A minibinder against the putative pre-16S rRNA nuclease of Flavobacterium johnsoniae

The binder covers a mostly helical surface of the putative pre-16S rRNA nuclease from Flavobacterium johnsoniae. The site takes in helices and loops toward the target's C-terminus, along with a short stretch of loop and strand nearer its N-terminus. The binder has 86 residues and three helices, the first of which lies across this surface.

Target sequence: MPRILSIDYGQKRTGIAVTDEMQIIASGLTTIPTHTLIDFLKDYFAKEKVEAVLIGEPKQMNGQPSESASVINGFVTHFSNIFPDMKVIRVDERFTSKMAFQTMLDSGLSKKQRQNKGLIDEISATIMLQDYLSSKRF

Starting binder: MTELEKEKQKLFKVANKIFLLLRIYEHYAEETGTVPESLIKNIERRKKRVKKLMRAVHRDKDGSTLKPVKKILKRLEKFKKRFLNQ

A model of the two together, with the target as the first chain:
Amino acid sequence: MPRILSIDYGQKRTGIAVTDEMQIIASGLTTIPTHTLIDFLKDYFAKEKVEAVLIGEPKQMNGQPSESASVINGFVTHFSNIFPDMKVIRVDERFTSKMAFQTMLDSGLSKKQRQNKGLIDEISATIMLQDYLSSKRF
Amino acid sequence: MTELEKEKQKLFKVANKIFLLLRIYEHYAEETGTVPESLIKNIERRKKRVKKLMRAVHRDKDGSTLKPVKKILKRLEKFKKRFLNQ
């Protein structure tokens, strides 16, 4: 069965995770400069079967759109123009950063060791994908 | 939900947690060249649980569902050999 890919989109850095071909395990793939993202996706989709892409929908805790929402919505529009047959699933990521932080605490690494921003972005994309897989199996 | 489905859910949840921790430790090892043995013990506890759950699921006629979990365990053993056999 095809993979599912998740994107933790940021202005400078983007975290990416993918599932295995059984859609059982979510794994962090990479964190890349955002300006390289479309070229990365073109290469990846040429080599791997992907059925859907998860993209976060950042909202403030009061439910109002965050300032970054317009940037991410612009990316989603651009993505859909380039990949019109690719299914896009928007996911609420208000709690993903908290879960990523908790996972870093569970790792047992020191505070300094937990400051790797690229790792945090990759973990956030992975957790987003893990949550999706859990809900889909019900 | 059937008993088998419940056991599979537990298995996949623990396996996903192992791989998430393993990715964190791989990043740490790439930057520092080593991994403290105490961090590996954090994963080993979960590895024992995964092996127990895999035995409980072994009657699944679709044995292919265990393949991604086995791949994670192989990656963990390769990581341990590389960074604990200084």

All structures and binding outcomes here are computed predictions, and none has been measured in an experiment. Each mutant is made from, and compared with, the best design so far, called the baseline. Residues belong to the binder unless marked as the target's.

The first mutant combines Phe12 to Leu with Ile24 to Tyr, both in helix 1. Phe12 rests on target Ile24 and Arg137, while binder Ile24 sits among target Met104, Ser107, Leu109, Leu119 and Ile123. In summary, the prediction is a large setback. No reliable binding mode emerges. Tyrosine may be too bulky for that mostly nonpolar pocket, but the two edits cannot be separated here.

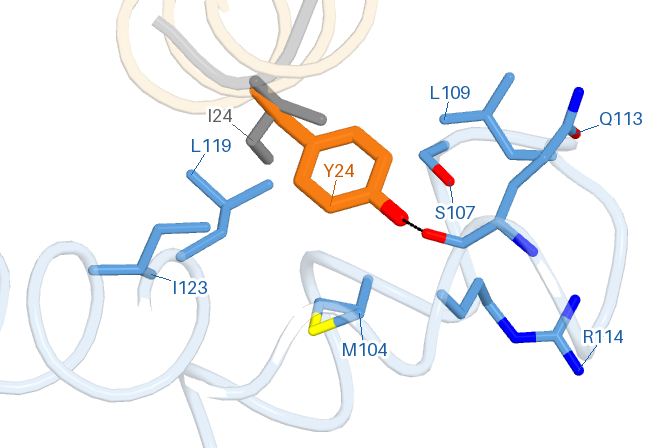
Ile24 to Tyr, with the old side chain gray, the new one orange, and target residues including Met104, Leu109, Leu119 and Ile123 blue. In every panel, a dashed line is a polar contact in that particular model; only those that persist from model to model count as bonds in the text.

Glu31 to His and Pro68 to Lys replace a helix 1 residue that hydrogen bonds to target Asn116 and a helix 3 residue that touches target Asp20, Met22 and Ile24. This mutant is predicted to lose much of its affinity. The model cannot place it with confidence, so no contacts show which edit is responsible.

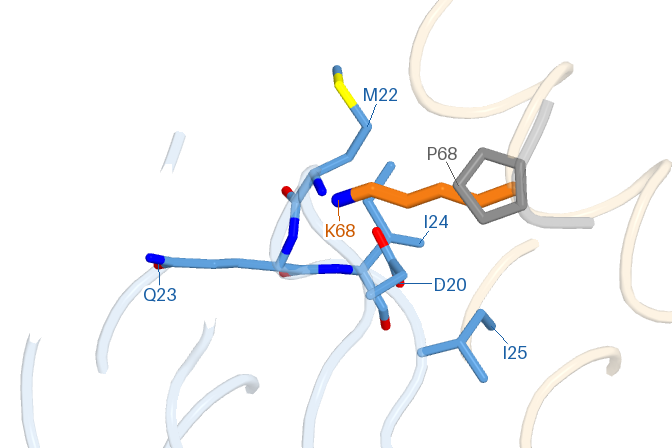
Pro68 to Lys, overlaid on the baseline pose near target Asp20, Met22 and Ile24.

Leu20 to Phe is paired with His27 to Lys in helix 1. Leu20 nestles against target Thr103, Ile123, Thr126 and Ile127, and His27 touches target Leu119 and hydrogen bonds to target Glu122. Per the model, the pair probably impairs recognition severely. The complex is left undefined. Crowding by the phenyl ring and loss of the histidine's contacts are both plausible causes.

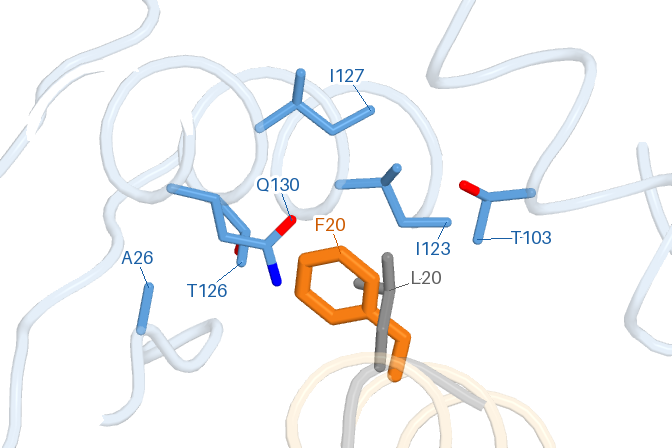
Leu20 to Phe among target Thr103, Ile123, Thr126 and Ile127.

Tyr25 to Arg replaces a helix 1 ring that lies on target Ser107 and hydrogen bonds to its backbone. In the prediction, the mutant seems to bind less strongly than the baseline. Arg25 finds no lasting partner, and the bond from Glu31 to target Asn116 also goes. A flexible, charged chain probably cannot hold its place there as the ring does.

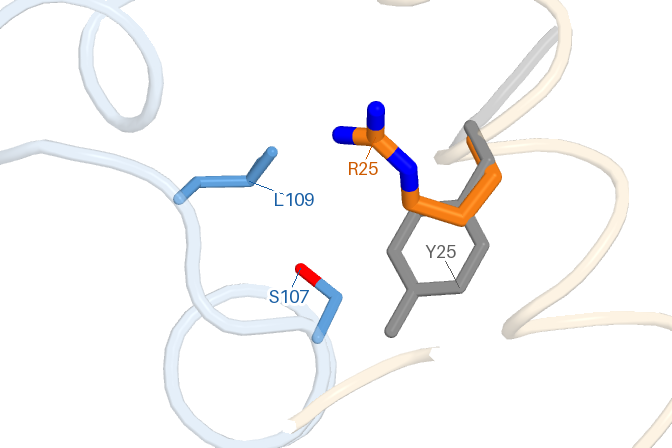
Tyr25 to Arg beside target Ser107 and Leu109.

Ile24 to Gln and Glu31 to Asp alter the residue in the pocket around target Met104 and the one bonded to target Asn116. The computed result is a major setback. No dependable pose is found. Burying a polar amide among nonpolar side chains is a likely cost, though the shorter acid may contribute.

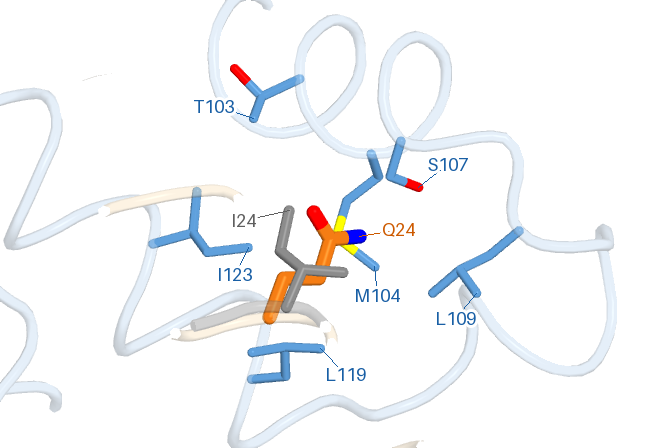
Ile24 to Gln, overlaid on the baseline pose among target Met104, Leu109, Leu119 and Ile123.

Ile24 to Trp changes that pocket residue alone. The mutant loses predicted affinity. Trp24 keeps all of isoleucine's partners and adds target Arg114, while Glu31 loses its bond to target Asn116. The large ring presumably fits less well despite touching more of the target.

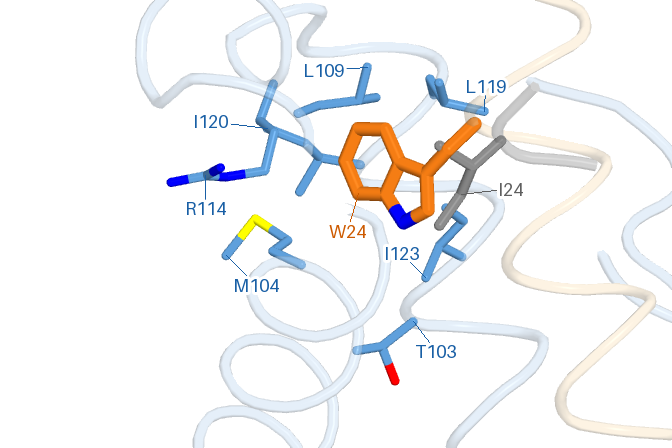
Ile24 to Trp with target Met104, Leu109, Arg114, Leu119 and Ile123.

Gln9 to Lys comes with Leu20 to Ile. Gln9, early in helix 1, only grazes target Arg137 and Phe138, whereas Leu20 lies against target Thr103, Ile123, Thr126 and Ile127. According to the model, the pair probably enhances recognition, and both edits enter the baseline. Lys9 now rests on target Phe138, as do Lys8 and Phe12, and Ile20 meets target Thr103, Thr126 and Gln130. Lysine's long chain may suit the aromatic ring, and isoleucine keeps position 20 aliphatic, but neither edit can be credited alone.

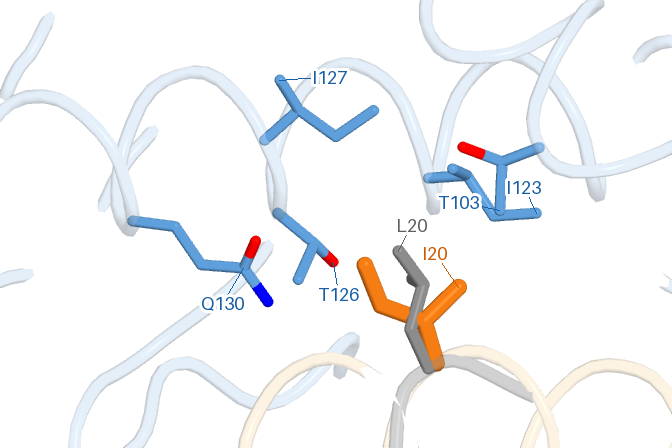
Leu20 to Ile with target Thr103, Ile123, Thr126, Ile127 and Gln130.

Tyr28 to Phe removes the hydroxyl from a helix 1 ring that leans on target Leu109 and Gln113. The modelled mutant seems to bind more strongly than the baseline, and replaces it. Phe28 keeps both contacts and adds target Leu119, suggesting that a wholly nonpolar ring settles better between the leucines. Elsewhere, Met54 reaches target Ile25, and Asn16 gives up its hydrogen bonds to the backbone of target Ile24 and Ala26.

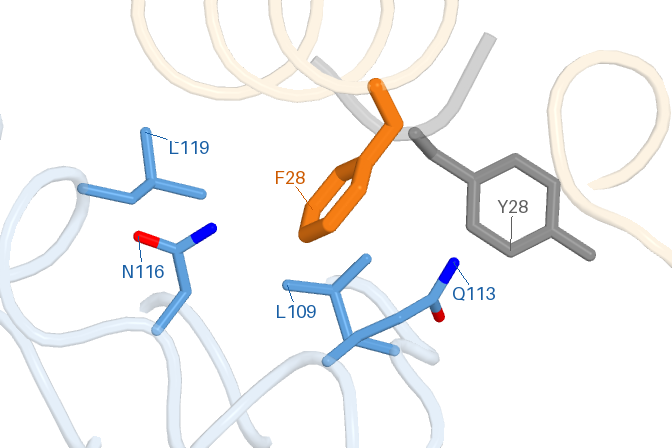
Tyr28 to Phe with target Leu109, Gln113, Asn116 and Leu119.

Thr65 to Ile changes a helix 3 residue with no stable target contact in the baseline. The predicted outcome is a large setback. Ile65 touches target Ile24, but the binder shifts, parting Met54 from target Ile25 and Phe12 from target Arg137. The new hydrophobic contact may draw the binder into a poorer position.

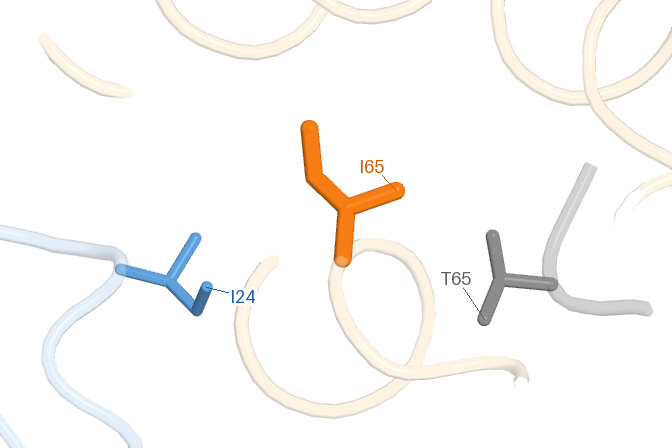
Thr65 to Ile near target Ile24, with the baseline binder overlaid on the new pose.

Phe28 to Met and Met54 to Asp replace the ring against target Leu109, Gln113 and Leu119 and a helix 2 contact with target Ile25. This mutant is expected to lose affinity. Met28 misses target Leu119, and Asp54 makes no persistent contact. Either loss of nonpolar packing could account for the result.

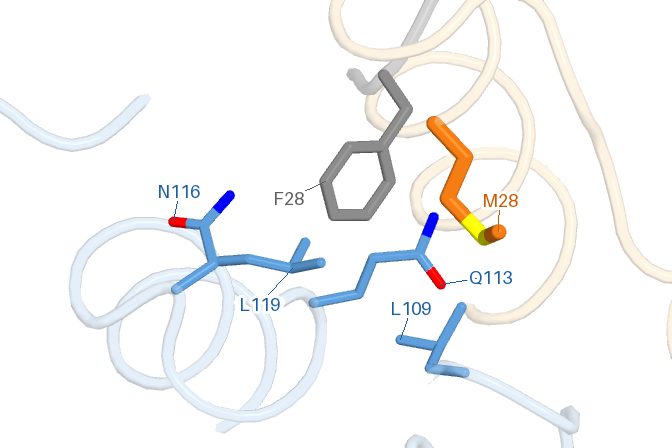
Phe28 to Met with target Leu109, Gln113, Asn116 and Leu119.

Leu84 to Lys puts a charge near the end of helix 3, where leucine touches target Gly108. Per the model, the edit probably impairs recognition. Lys84 has no regular partner, and the binder moves so that Ile20 leaves target Thr103 and Gln130. Leucine may help seat the binder against this target loop.

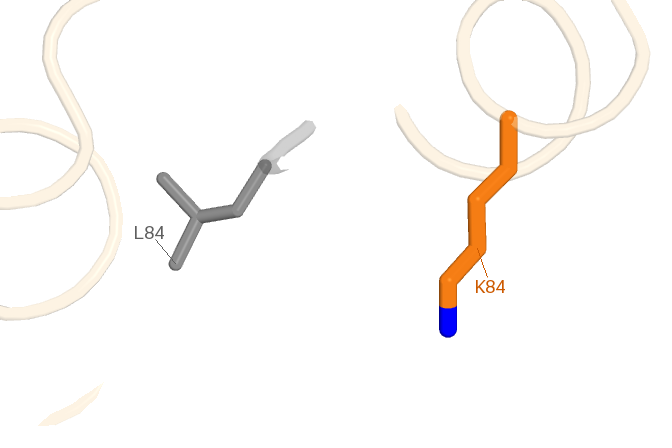
Leu84 to Lys, with the baseline binder overlaid on the new pose and no target residue near enough to draw.

Met54 to Val shortens the side chain that reaches target Ile25. As modelled, the mutant seems to bind far less strongly than the baseline. Val54 loses that contact, the pose changes, and Arg55 leaves target Met22. Since neither valine nor aspartate keeps the contact, reach probably matters here as well as hydrophobicity.

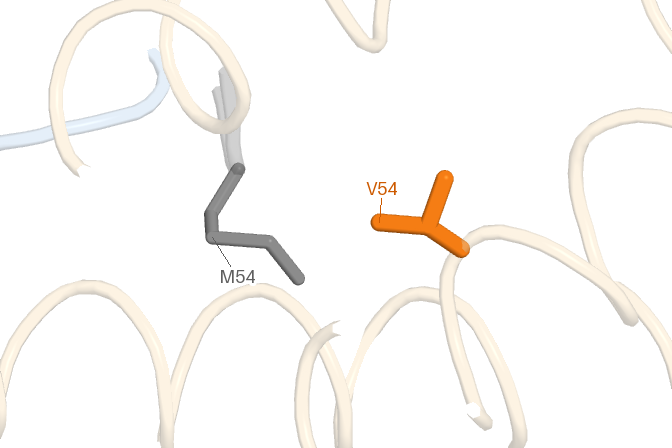
Met54 to Val, with the baseline binder overlaid on the new pose and no target residue within drawing range.

Phe12 to Met exchanges the ring lying on target Ile24, Arg137 and Phe138 for a flexible chain. The prediction amounts to an improvement, and the edit joins the baseline. Met12 only brushes target Ile24 and Arg137, but His58 in helix 2 now lies against target Arg137 and hydrogen bonds to it. The benefit may be indirect, with the slimmer side chain leaving room for that pairing.

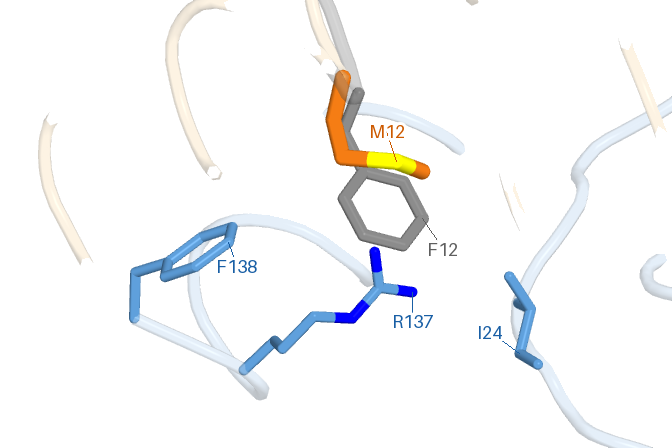
Phe12 to Met beside target Ile24, Arg137 and Phe138.

Glu31 to Arg reverses the charge of a residue that now only skims target Asn116. The mutant suffers a steep loss of predicted affinity. It has no trustworthy pose, and so light a contact does not explain the size of the effect. Repulsion from the lysine- and arginine-rich stretch around target Asn116 is one possibility.

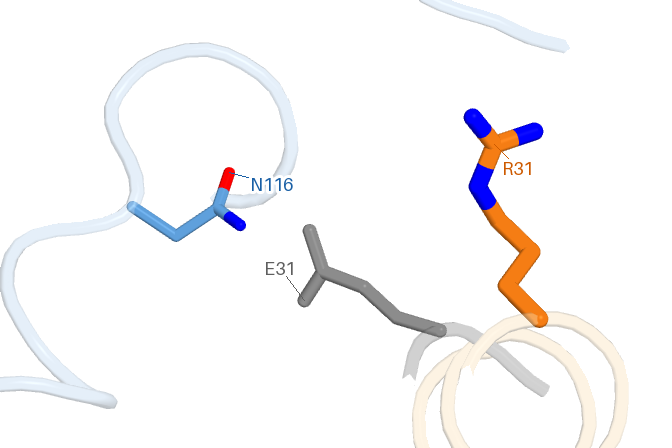
Glu31 to Arg, overlaid on the baseline pose near target Asn116.

Ile24 to Tyr is now made alone, where isoleucine contacts target Thr103, Met104, Ser107, Leu119 and Ile123. The model indicates that this probably impairs recognition greatly. Tyr24 retains target Met104, Leu119 and Ile123 but loses the threonine and serine. Taken with the tryptophan mutant, this suggests a pocket better shaped for a compact aliphatic group than for a large ring.

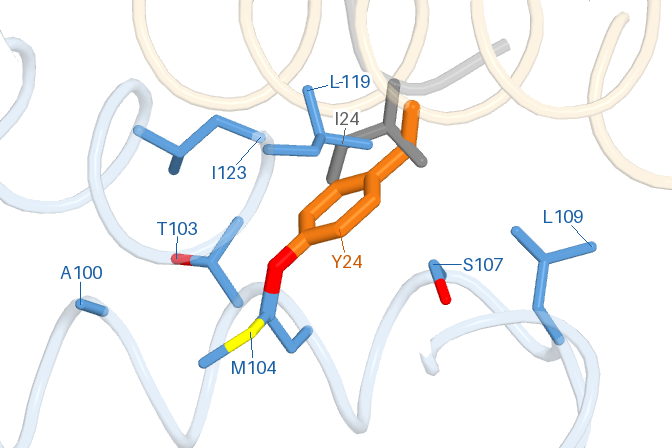
Ile24 to Tyr among target Thr103, Met104, Ser107, Leu119 and Ile123.

Lys17 to His replaces the helix 1 residue that forms a salt bridge with target Asp106. The computed binding appears far weaker than the baseline's. His17 touches target Thr103 instead, and the binder shifts, costing Ile24 its contact with target Ser107 and Tyr25 its hydrogen bond there. Histidine, shorter and mostly uncharged, probably cannot supply a charge pair that holds the helix in register.

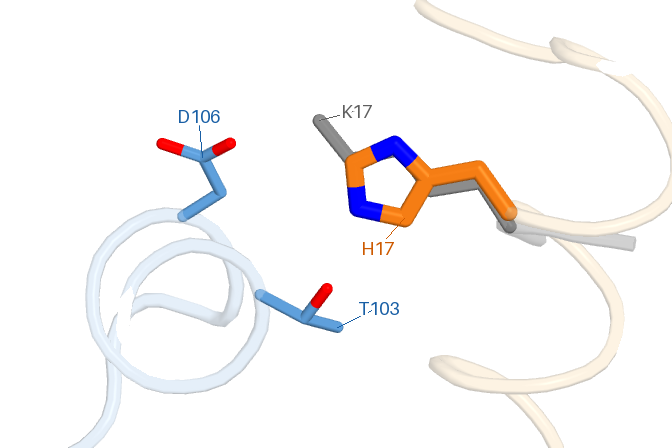
Lys17 to His beside target Thr103 and Asp106.

Leu21 to Asp is combined with His58 to Tyr. Leu21 in helix 1 rests on target Ser107, and His58 touches target Ile24 and bonds to target Arg137. Overall, a severe setback is predicted. The model settles on no clear arrangement. An acid close to target Asp106 could be repelled, and tyrosine could disrupt the arginine contact, but their shares are unknown.

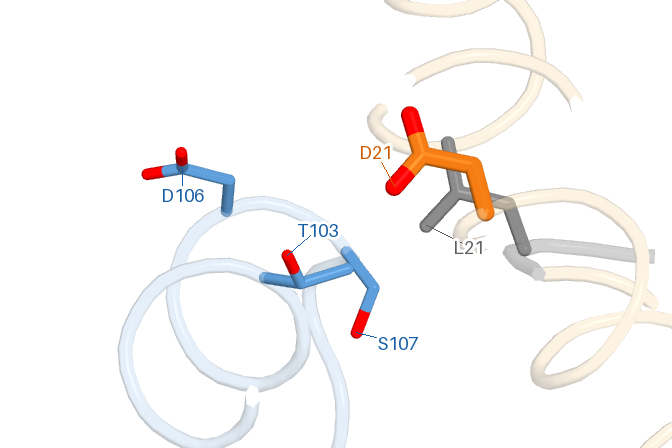
Leu21 to Asp near target Thr103, Asp106 and Ser107.

Tyr25 to Arg is tried with Lys51 to Phe. Tyr25 bonds to the backbone of target Ser107 and also touches target Leu109, while Lys51 in helix 2 lies on target Ile25. The mutant's expected affinity falls sharply. Phe51 meets target Asp20 and Ile24, Arg25 again lacks a stable partner, and Lys80 loses its bond to the backbone of target Asp106. The earlier single mutant suggests that Arg25 bears some of the cost, and the effect of Phe51 alone is unknown.

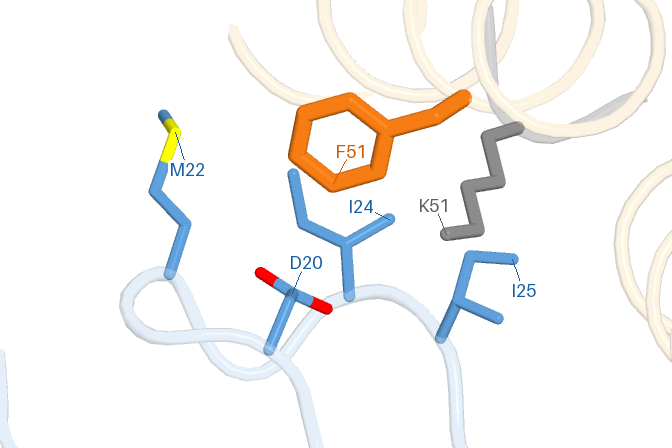
Lys51 to Phe with target Asp20, Met22, Ile24 and Ile25.

Leu84 to Asn swaps the leucine on target Gly108 for a neutral polar residue. Per the model, recognition is probably much impaired. Asn84 holds no contact, and as the binder shifts, Phe19 and Lys51 both leave target Ile25. Lysine also moves the pose, so the common cause is likely the loss of a nonpolar side chain.

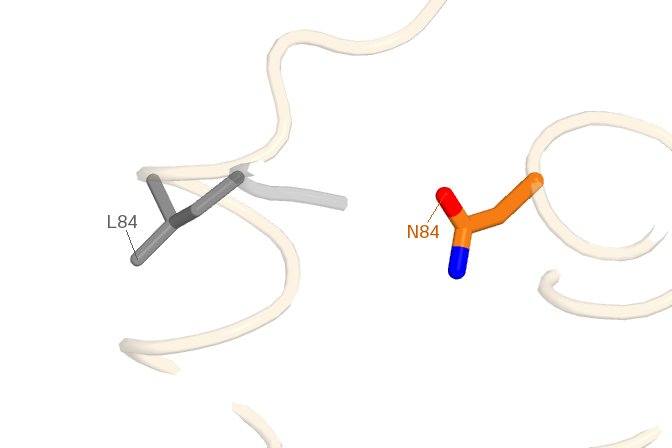
Leu84 to Asn, with the baseline binder overlaid on the new pose and no target residue close enough to show.

The best design carries Gln9 to Lys, Phe12 to Met, Leu20 to Ile and Tyr28 to Phe. It is predicted to bind far better than the starting binder, with a confidently modelled interface.

Final binder: MTELEKEKKKLMKVANKIFILLRIYEHFAEETGTVPESLIKNIERRKKRVKKLMRAVHRDKDGSTLKPVKKILKRLEKFKKRFLNQ

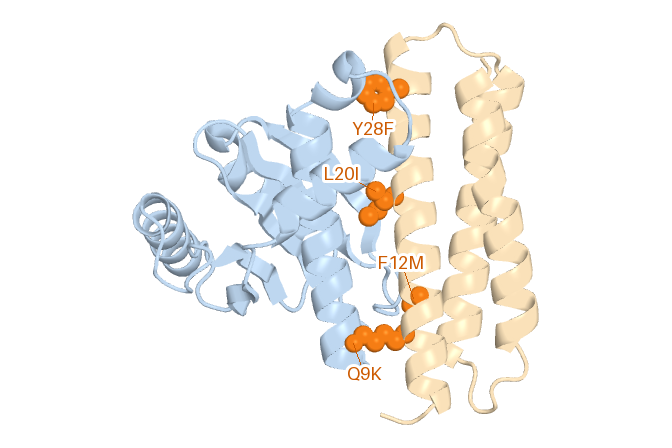
The final complex, with the target pale blue, the binder pale orange, and side chains that differ from the start as orange spheres.

Against this target, the predictions favor a helix 1 with a closely fitted nonpolar face. Compact aliphatic side chains at positions 20 and 24 meet the surface around target Thr103, Met104 and Ile123, and phenylalanine at 28 lies against target Leu109 and Leu119. Beside them, the predictions favor lysine at 17 for target Asp106 and tyrosine at 25 for the backbone of target Ser107. Arg23 pairs with target Glu122, though no mutant tests it.

At the edges, the model prefers methionine to phenylalanine at 12, with His58 engaging target Arg137, and it favors a long nonpolar residue at 54 and leucine at 84. Lysine at 9 reaches target Phe138, but its predicted benefit is seen only together with Ile20. The edits to avoid are large aromatics at 24, histidine at 17, arginine at 25 or 31, short side chains at 54, isoleucine at 65 and polar residues at 84. An added contact does not by itself mean better predicted binding, and the mutants that shift the binder's pose all fare worse.